# Reading a nanobody interface on an HMA domain-containing protein

The target is an HMA domain-containing protein from Alphaproteobacteria, possibly a single domain of it: METSTIRIAIRGLNEPWDASRIPAVLEEIGDALREEADISARLTADSMTIAIDVATDRLPDAATLLRDLGLI

The starting binder is a 119-residue nanobody: EVKLVESGGGLVQPGGSLRLSCAASGFTNPVVLPGWYRQTPGKQRDLVADINLIGQVNYGDSVKGRFTISRDNTKNTVYLQMNSLKPEDTAVYYCARKEYRRRELLFYWGQGTQVTVSS

Here is the predicted structure of the unmutated complex.
């Protein structure tokens, strides 16, 4: 299965990025992908980037949902 | 039942400040993109600001540097701090929120609050 990565730079925040919230944020994005687009994704993050791995043939649908959420 | 309630509008002199609030209730989905829009008579509603679930913000070009959006997730409330107000900021300001329902993206709007900037 070929996979692709969507990377979201963590920029444009009103407040400093709180690393303690990373697990909850990743869970919310993953839940939205699964529930609203039926996409399984592997999500990881550090203080600068969120990385979202999806099957390559699901990339257009994943990108559409992430754009609707204002993440890309 | 989904509700968005705006407050904080009013009459203010040029150069003044106002703080708008938008309280949301009845939303059950965890992913939401709240924002503020404004409309003057005869024009479309224009984006003023929105804020996503990680805290990234977007502003309309005419308000950058003067307006600040923020949110309080514990109160399910979104704020718009408006500084250095100008007469051209006079408009009805609407709170808006996106939510998926049955895999369809829906916009929810408040009733609007009037902001008038005049000497």

The site combines a hydrophobic patch around target Val25, Ile29, Ile50, Leu69 and Leu71, a strand and loop running from Ala9 to Asn14, and an acidic rim that includes Glu36 and Asp68. Of the nanobody's three binding loops, CDR2 meets the patch and the target loop, CDR1 rests on the target's helices, and CDR3 reaches the rim. Residues are numbered sequentially along each chain, without an antibody numbering scheme.

All structures and outcomes here are computed predictions, and none is an experimental measurement. Each mutant is made from and compared with the baseline, meaning the best design so far.

## CDR2, the hydrophobic patch and the target loop

The first mutant is Leu53→Val/Arg103→Lys. Binder Leu53 lies against target Val25 and Ile29, while Arg103 in CDR3 leans on target Glu36. Predicted affinity is about the same, so the starting design remains the baseline. Val53 touches target Glu28, Ile29 and Leu71, Lys103 only grazes Glu36, and binder Ile54 loses contact with target Val25. Both replacements preserve the side chain's character, and the gains and losses may simply cancel.

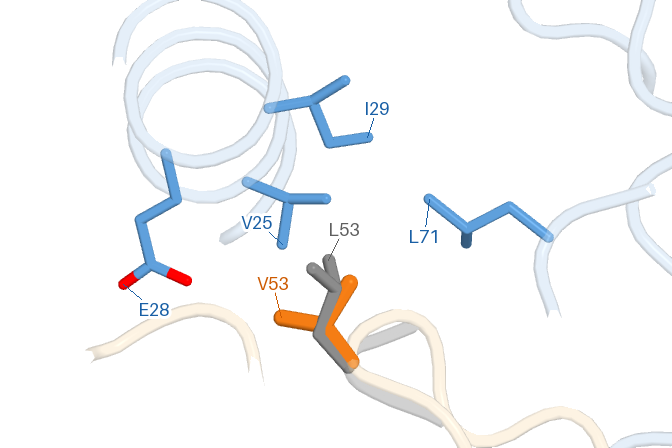
Leu53→Val beside target Val25, Glu28, Ile29 and Leu71, with the old side chain gray, the new one orange and target residues blue. In every panel, a dashed line is a polar contact in that particular model; the text counts only contacts that most of the models share.

Leu53→Tyr/Ile54→Met changes the same leucine along with its neighbor, which nestles among target Trp17, Val25, Ile50 and Leu71. This mutant comes out far behind in the prediction. It has no reliable binding pose, so new contacts cannot be read. A bulky ring beside a longer, flexible methionine may be more than the patch accommodates.

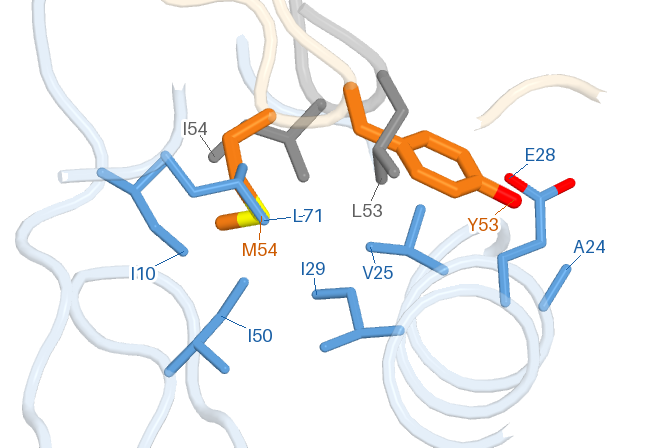
Leu53→Tyr/Ile54→Met laid onto the baseline pose, near target Val25, Ile29, Ile50 and Leu71.

Gly55→Arg adds a side chain where CDR2 only brushes target Gly12, Leu13 and Asn14. Predicted affinity is lower, and the nanobody's placement becomes uncertain. Glycine takes little room and allows backbone angles that other residues resist, and either property could matter here.

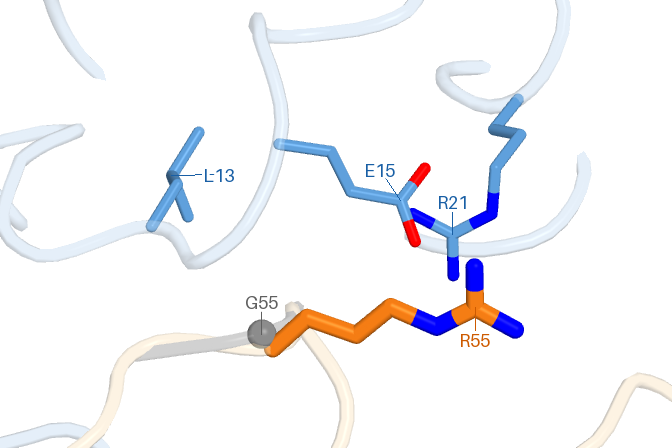
Gly55→Arg with target Leu13, Glu15 and Arg21.

Ile54→Tyr/Tyr100→Leu alters both the isoleucine in the patch and the CDR3 tyrosine that lies across target Glu36, Leu65 and Asp68. The result is a much poorer predicted binder, with no dependable pose. The new ring may crowd the patch while leucine covers less of the rim, but their effects cannot be separated.

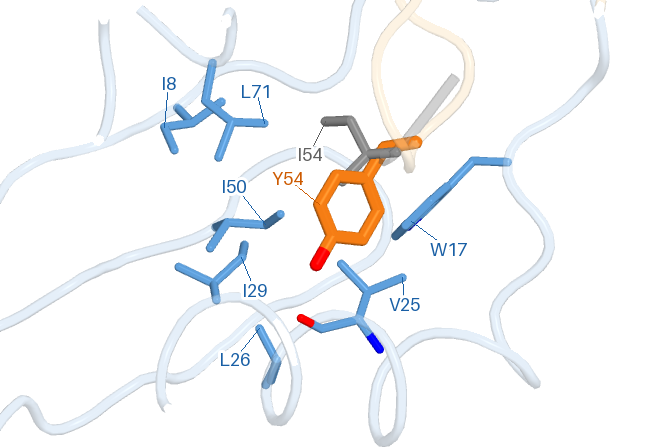
Ile54→Tyr laid onto the baseline pose, among target Trp17, Val25, Ile50 and Leu71.

In Ile54→Thr/Val57→Ala, the same isoleucine changes together with binder Val57, which rests on target Asn14 and shares a backbone hydrogen bond with Gly12. The mutant is far inferior by the score, and its contacts are unresolved. Threonine keeps isoleucine's branching but is smaller and more polar, and alanine trims valine, so lost hydrophobic surface is a plausible cause.

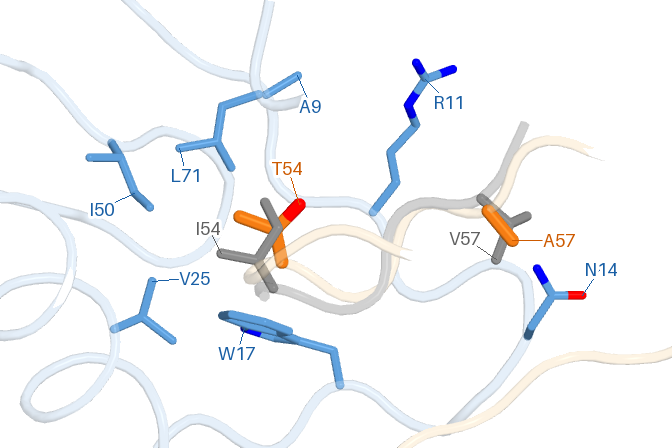
Ile54→Thr/Val57→Ala with target Asn14, Trp17, Val25, Ile50 and Leu71.

Gly55→Asn puts a modest, neutral side chain on the glycine that skirts the target loop. It comes out behind in the prediction. Asn55 makes only glancing contact with target Asn14 and Arg21, and the backbone hydrogen bonds from binder Val57 to target Gly12 and from framework Ile69 to target Asn14 disappear. Since arginine also fares poorly, having a side chain here may itself disturb the fit between the backbones.

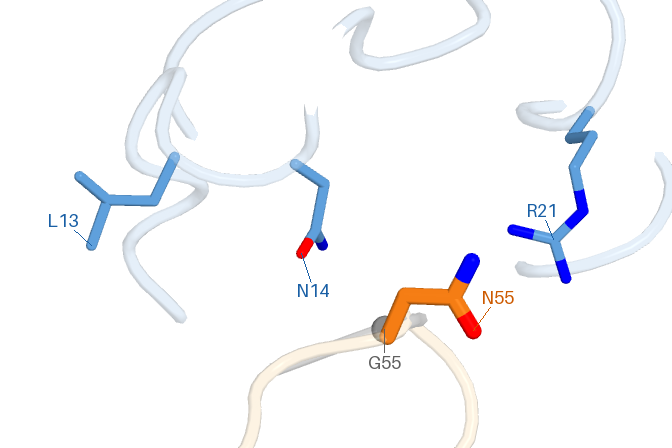
Gly55→Asn beside target Leu13, Asn14 and Arg21.

Ile54→Leu/Gln56→Ser reshapes the residue in the patch and shortens binder Gln56, which touches target Leu13 and hydrogen-bonds to the backbone of Ala9 and Arg11. Predicted affinity is lower, and no trustworthy pose emerges. Serine is probably too short to make glutamine's bonds, and leucine's different branching may also carry a cost.

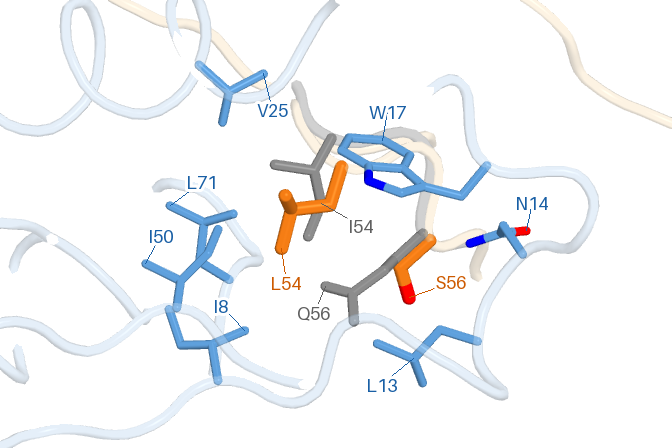
Ile54→Leu/Gln56→Ser with target Leu13, Trp17, Val25, Ile50 and Leu71.

## CDR1 and the helical face

Val31→Phe/Gln56→Thr pairs another replacement of that glutamine with one in CDR1, where Val31 sits against target Ala32 and Leu69. This is a poorer predicted binder, whose position on the target is unclear. Threonine, like serine, lacks glutamine's reach, which could explain the result, although phenylalanine may contribute.

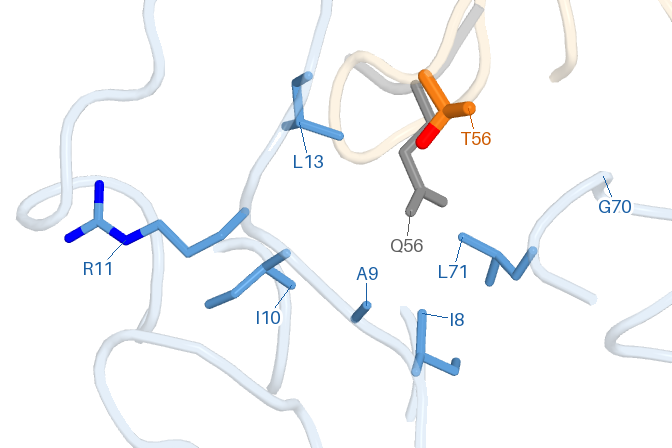
Gln56→Thr near target Ala9, Arg11 and Leu13.

Val31→Tyr/Arg103→Lys changes the same valine and the arginine resting on target Glu36. The prediction puts it about level with the baseline, which is still the starting design. Tyr31 spreads over target Asp31, Ala32, Glu35 and Glu36 and hydrogen-bonds to Glu35, but gives up Leu69. Lys103 forms a backbone hydrogen bond with target Glu36 while approaching the positive charge of target Arg58. A ring evidently can fit at binder position 31, though repulsion and lost packing may offset its new contacts.

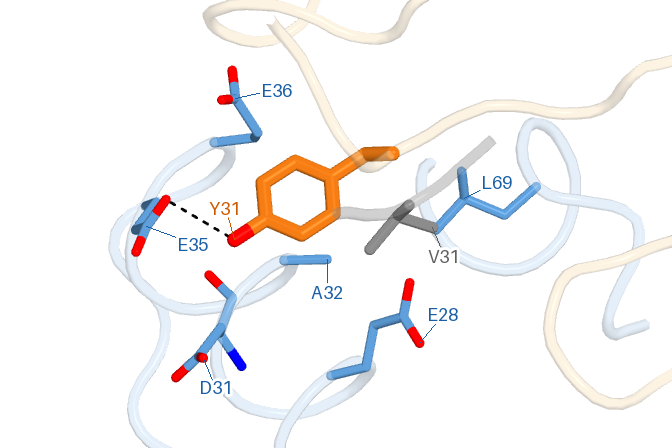
Val31→Tyr with target Asp31, Ala32, Glu35, Glu36 and Leu69.

Val32→Ser/Arg103→Lys combines the same replacement beside target Glu36 with one at a CDR1 valine that has no lasting target contact. Predicted affinity is higher, and this mutant becomes the baseline. Ser32 just brushes target Leu69, while Lys103 keeps the contact with target Glu36 and adds a backbone hydrogen bond to it. Lysine brings no net gain in its earlier pairings, so serine may help by adjusting CDR1, but neither replacement is tested alone.

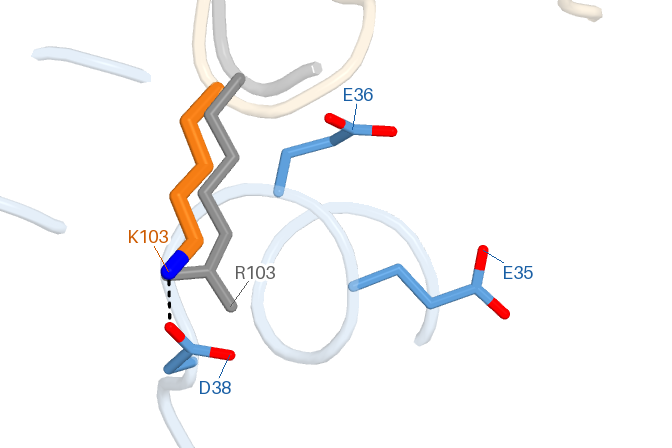
Arg103→Lys beside target Glu35, Glu36 and Asp38.

## The polar edges: target loop and acidic rim

Gln56→Ala, made on the baseline carrying Ser32 and Lys103, removes the amide that bonds to the backbone of target Ala9 and Arg11. The mutant is inferior by the score. Ala56 loses those bonds and scarcely reaches target Leu13. Elsewhere, binder Val57 loses its bond to target Gly12, Ile54 parts from target Ile50, and Lys103 no longer presses against target Glu36. This single replacement suggests that glutamine helps hold CDR2 in register, consistent with the serine and threonine mutants.

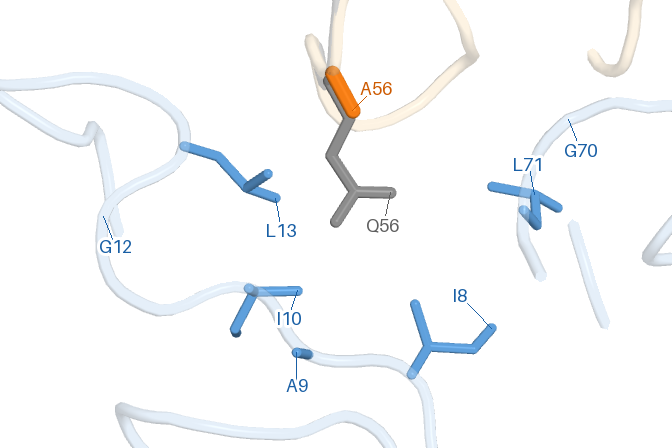
Gln56→Ala with target Ala9, Gly12 and Leu13.

Tyr100→Asn/Leu105→Ile lies wholly in CDR3. In this baseline, Tyr100 covers target Glu36, Leu65, Asp68 and Leu69 and hydrogen-bonds to Asp68, which binder Leu105 also touches. The pair comes out behind in the prediction. Both new residues keep their contacts with Asp68, including the hydrogen bond, but Asn100 no longer reaches Glu36 or Leu69. Nearby, binder Lys98 trades a bond to the backbone of Asp68 for a salt bridge, and binder Arg102 bonds to Glu36 as Lys103 lets go. These polar contacts apparently do not make up for the ring's broad coverage.

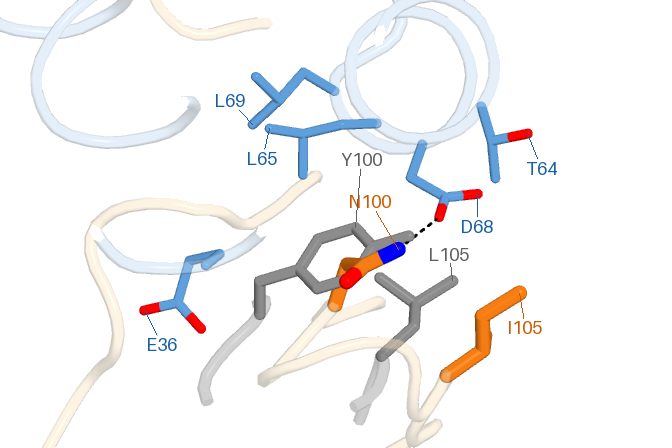
Tyr100→Asn/Leu105→Ile with target Glu36, Leu65, Asp68 and Leu69.

Leu33→Asp/Tyr100→Phe replaces a CDR1 leucine lying on target Leu69 and Gly70, and removes the hydroxyl from the tyrosine bonded to target Asp68. Predicted affinity is far lower, with no convincing pose. Burying a charge against a hydrophobic surface is usually costly, making aspartate the likelier cause, though the missing hydroxyl may matter too.

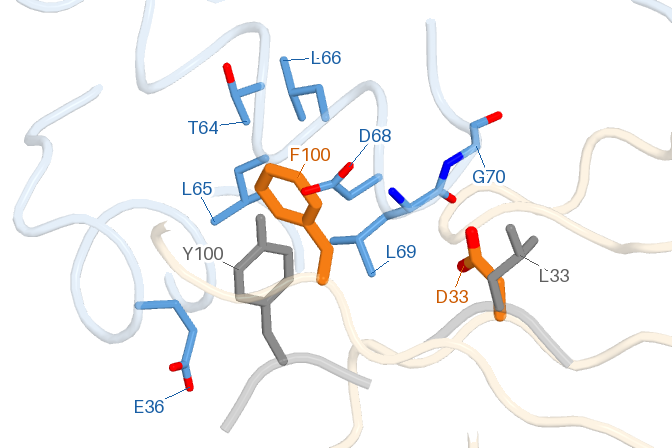
Leu33→Asp/Tyr100→Phe laid onto the baseline pose, near target Leu65, Asp68, Leu69 and Gly70.

Val57→Leu/Tyr100→Arg alters the valine against target Asn14 and the tyrosine spanning the rim. It falls far behind in the prediction, and the bound arrangement is uncertain. Arginine complements the rim's charge but may substitute poorly for a ring on target Leu65 and Leu69. The larger leucine could also disturb the backbone pairing with target Gly12.

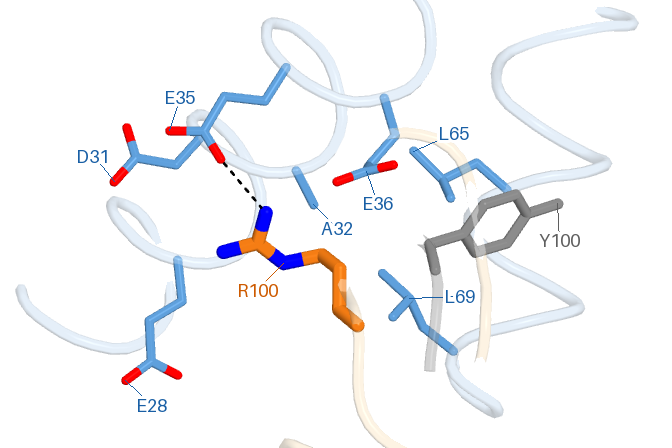
Tyr100→Arg with target Glu35, Glu36, Leu65 and Leu69.

## The patch and the interface's margins

Leu53→Val/Glu99→Thr changes the CDR2 leucine, now touching only target Ile29, and a CDR3 glutamate with no persistent target contact. This mutant is superior by the score, and both replacements join the baseline. Val53 reaches target Leu71 as well as Ile29, while Thr99 skims target Leu69. Binder Arg101 takes over packing against target Glu36 from Lys103, which now bonds to it backbone to backbone and sits near target Arg58. Removing a negative charge near an acidic surface may help, as may valine's fit, but the pairing leaves the credit undivided.

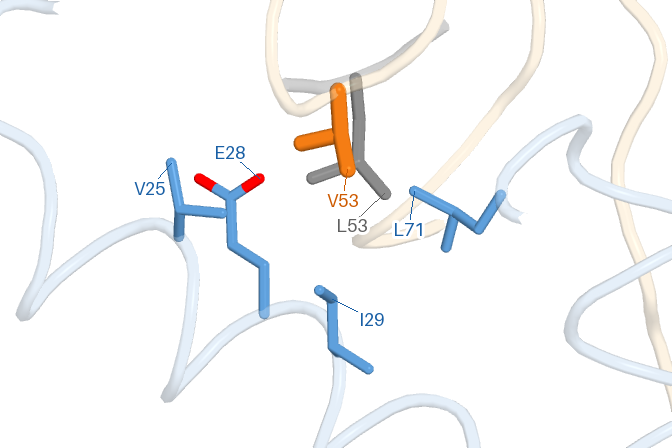
Leu53→Val with target Val25, Glu28, Ile29 and Leu71.

Pro34→Asp replaces a CDR1 proline that makes no consistent contact with the target. The mutant is a better predicted binder and becomes the baseline. Asp34 has no stable target contact either, so direct interactions do not explain the gain. Elsewhere, binder Pro30, Ile54 and Lys98 settle against target Glu28, Val25 and Asp68, respectively. Binder Arg101 leaves target Glu36, and Lys103 loses its backbone-to-backbone bond there but also escapes the like charge of target Arg58. Releasing proline's constraint on the backbone may let the loops seat differently.

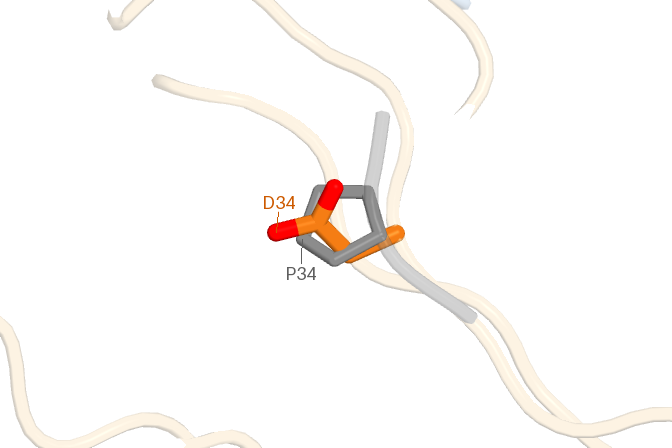
Pro34→Asp, with no target residue close enough to be drawn.

## The whole interface

The best design carries Val32→Ser/Pro34→Asp/Leu53→Val/Glu99→Thr/Arg103→Lys. Its predicted affinity is far higher than that of the starting design, and its confidently modelled interface includes a salt bridge from binder Lys103 to target Asp38.

Its sequence is: EVKLVESGGGLVQPGGSLRLSCAASGFTNPVSLDGWYRQTPGKQRDLVADINVIGQVNYGDSVKGRFTISRDNTKNTVYLQMNSLKPEDTAVYYCARKTYRRKELLFYWGQGTQVTVSS

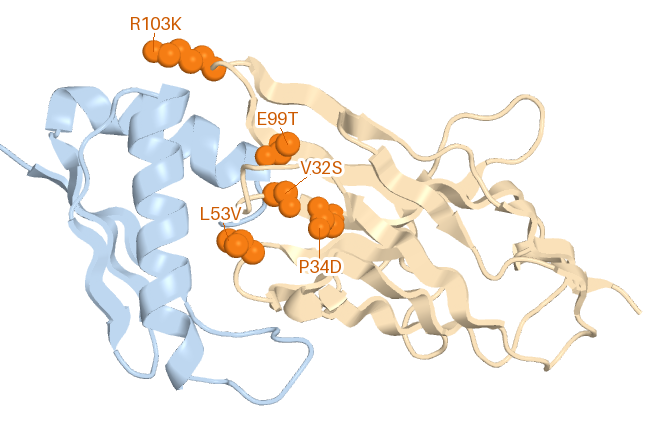
The final complex, with the target pale blue, the binder pale orange and side chains that differ from the start shown as orange spheres.

The predictions favor a binder whose CDR2 fits both the hydrophobic patch and the target loop. That means an aliphatic valine or leucine at position 53, isoleucine at 54, glycine at 55, a glutamine at 56 to reach the target backbone, and valine at 57. On the helical side, they favor hydrophobic Leu33 against target Leu69, and Tyr100, which offers both a broad ring and a hydrogen bond to target Asp68. The evidence is most direct for binder Gly55 and Gln56, since the others change only in pairs.

There is more freedom at the binder's margins. Position 31 accepts valine or tyrosine, and 103 accepts arginine or lysine beside the acidic rim. Every predicted gain includes a replacement at a position with little target contact, giving Ser32, Asp34 or Thr99. The predictions argue against adding a side chain at 55, shortening 56 or resizing 57, and against combinations that put rings at 53 or 54, otherwise reshape 54, place a negative charge at 33 or give up the tyrosine at 100.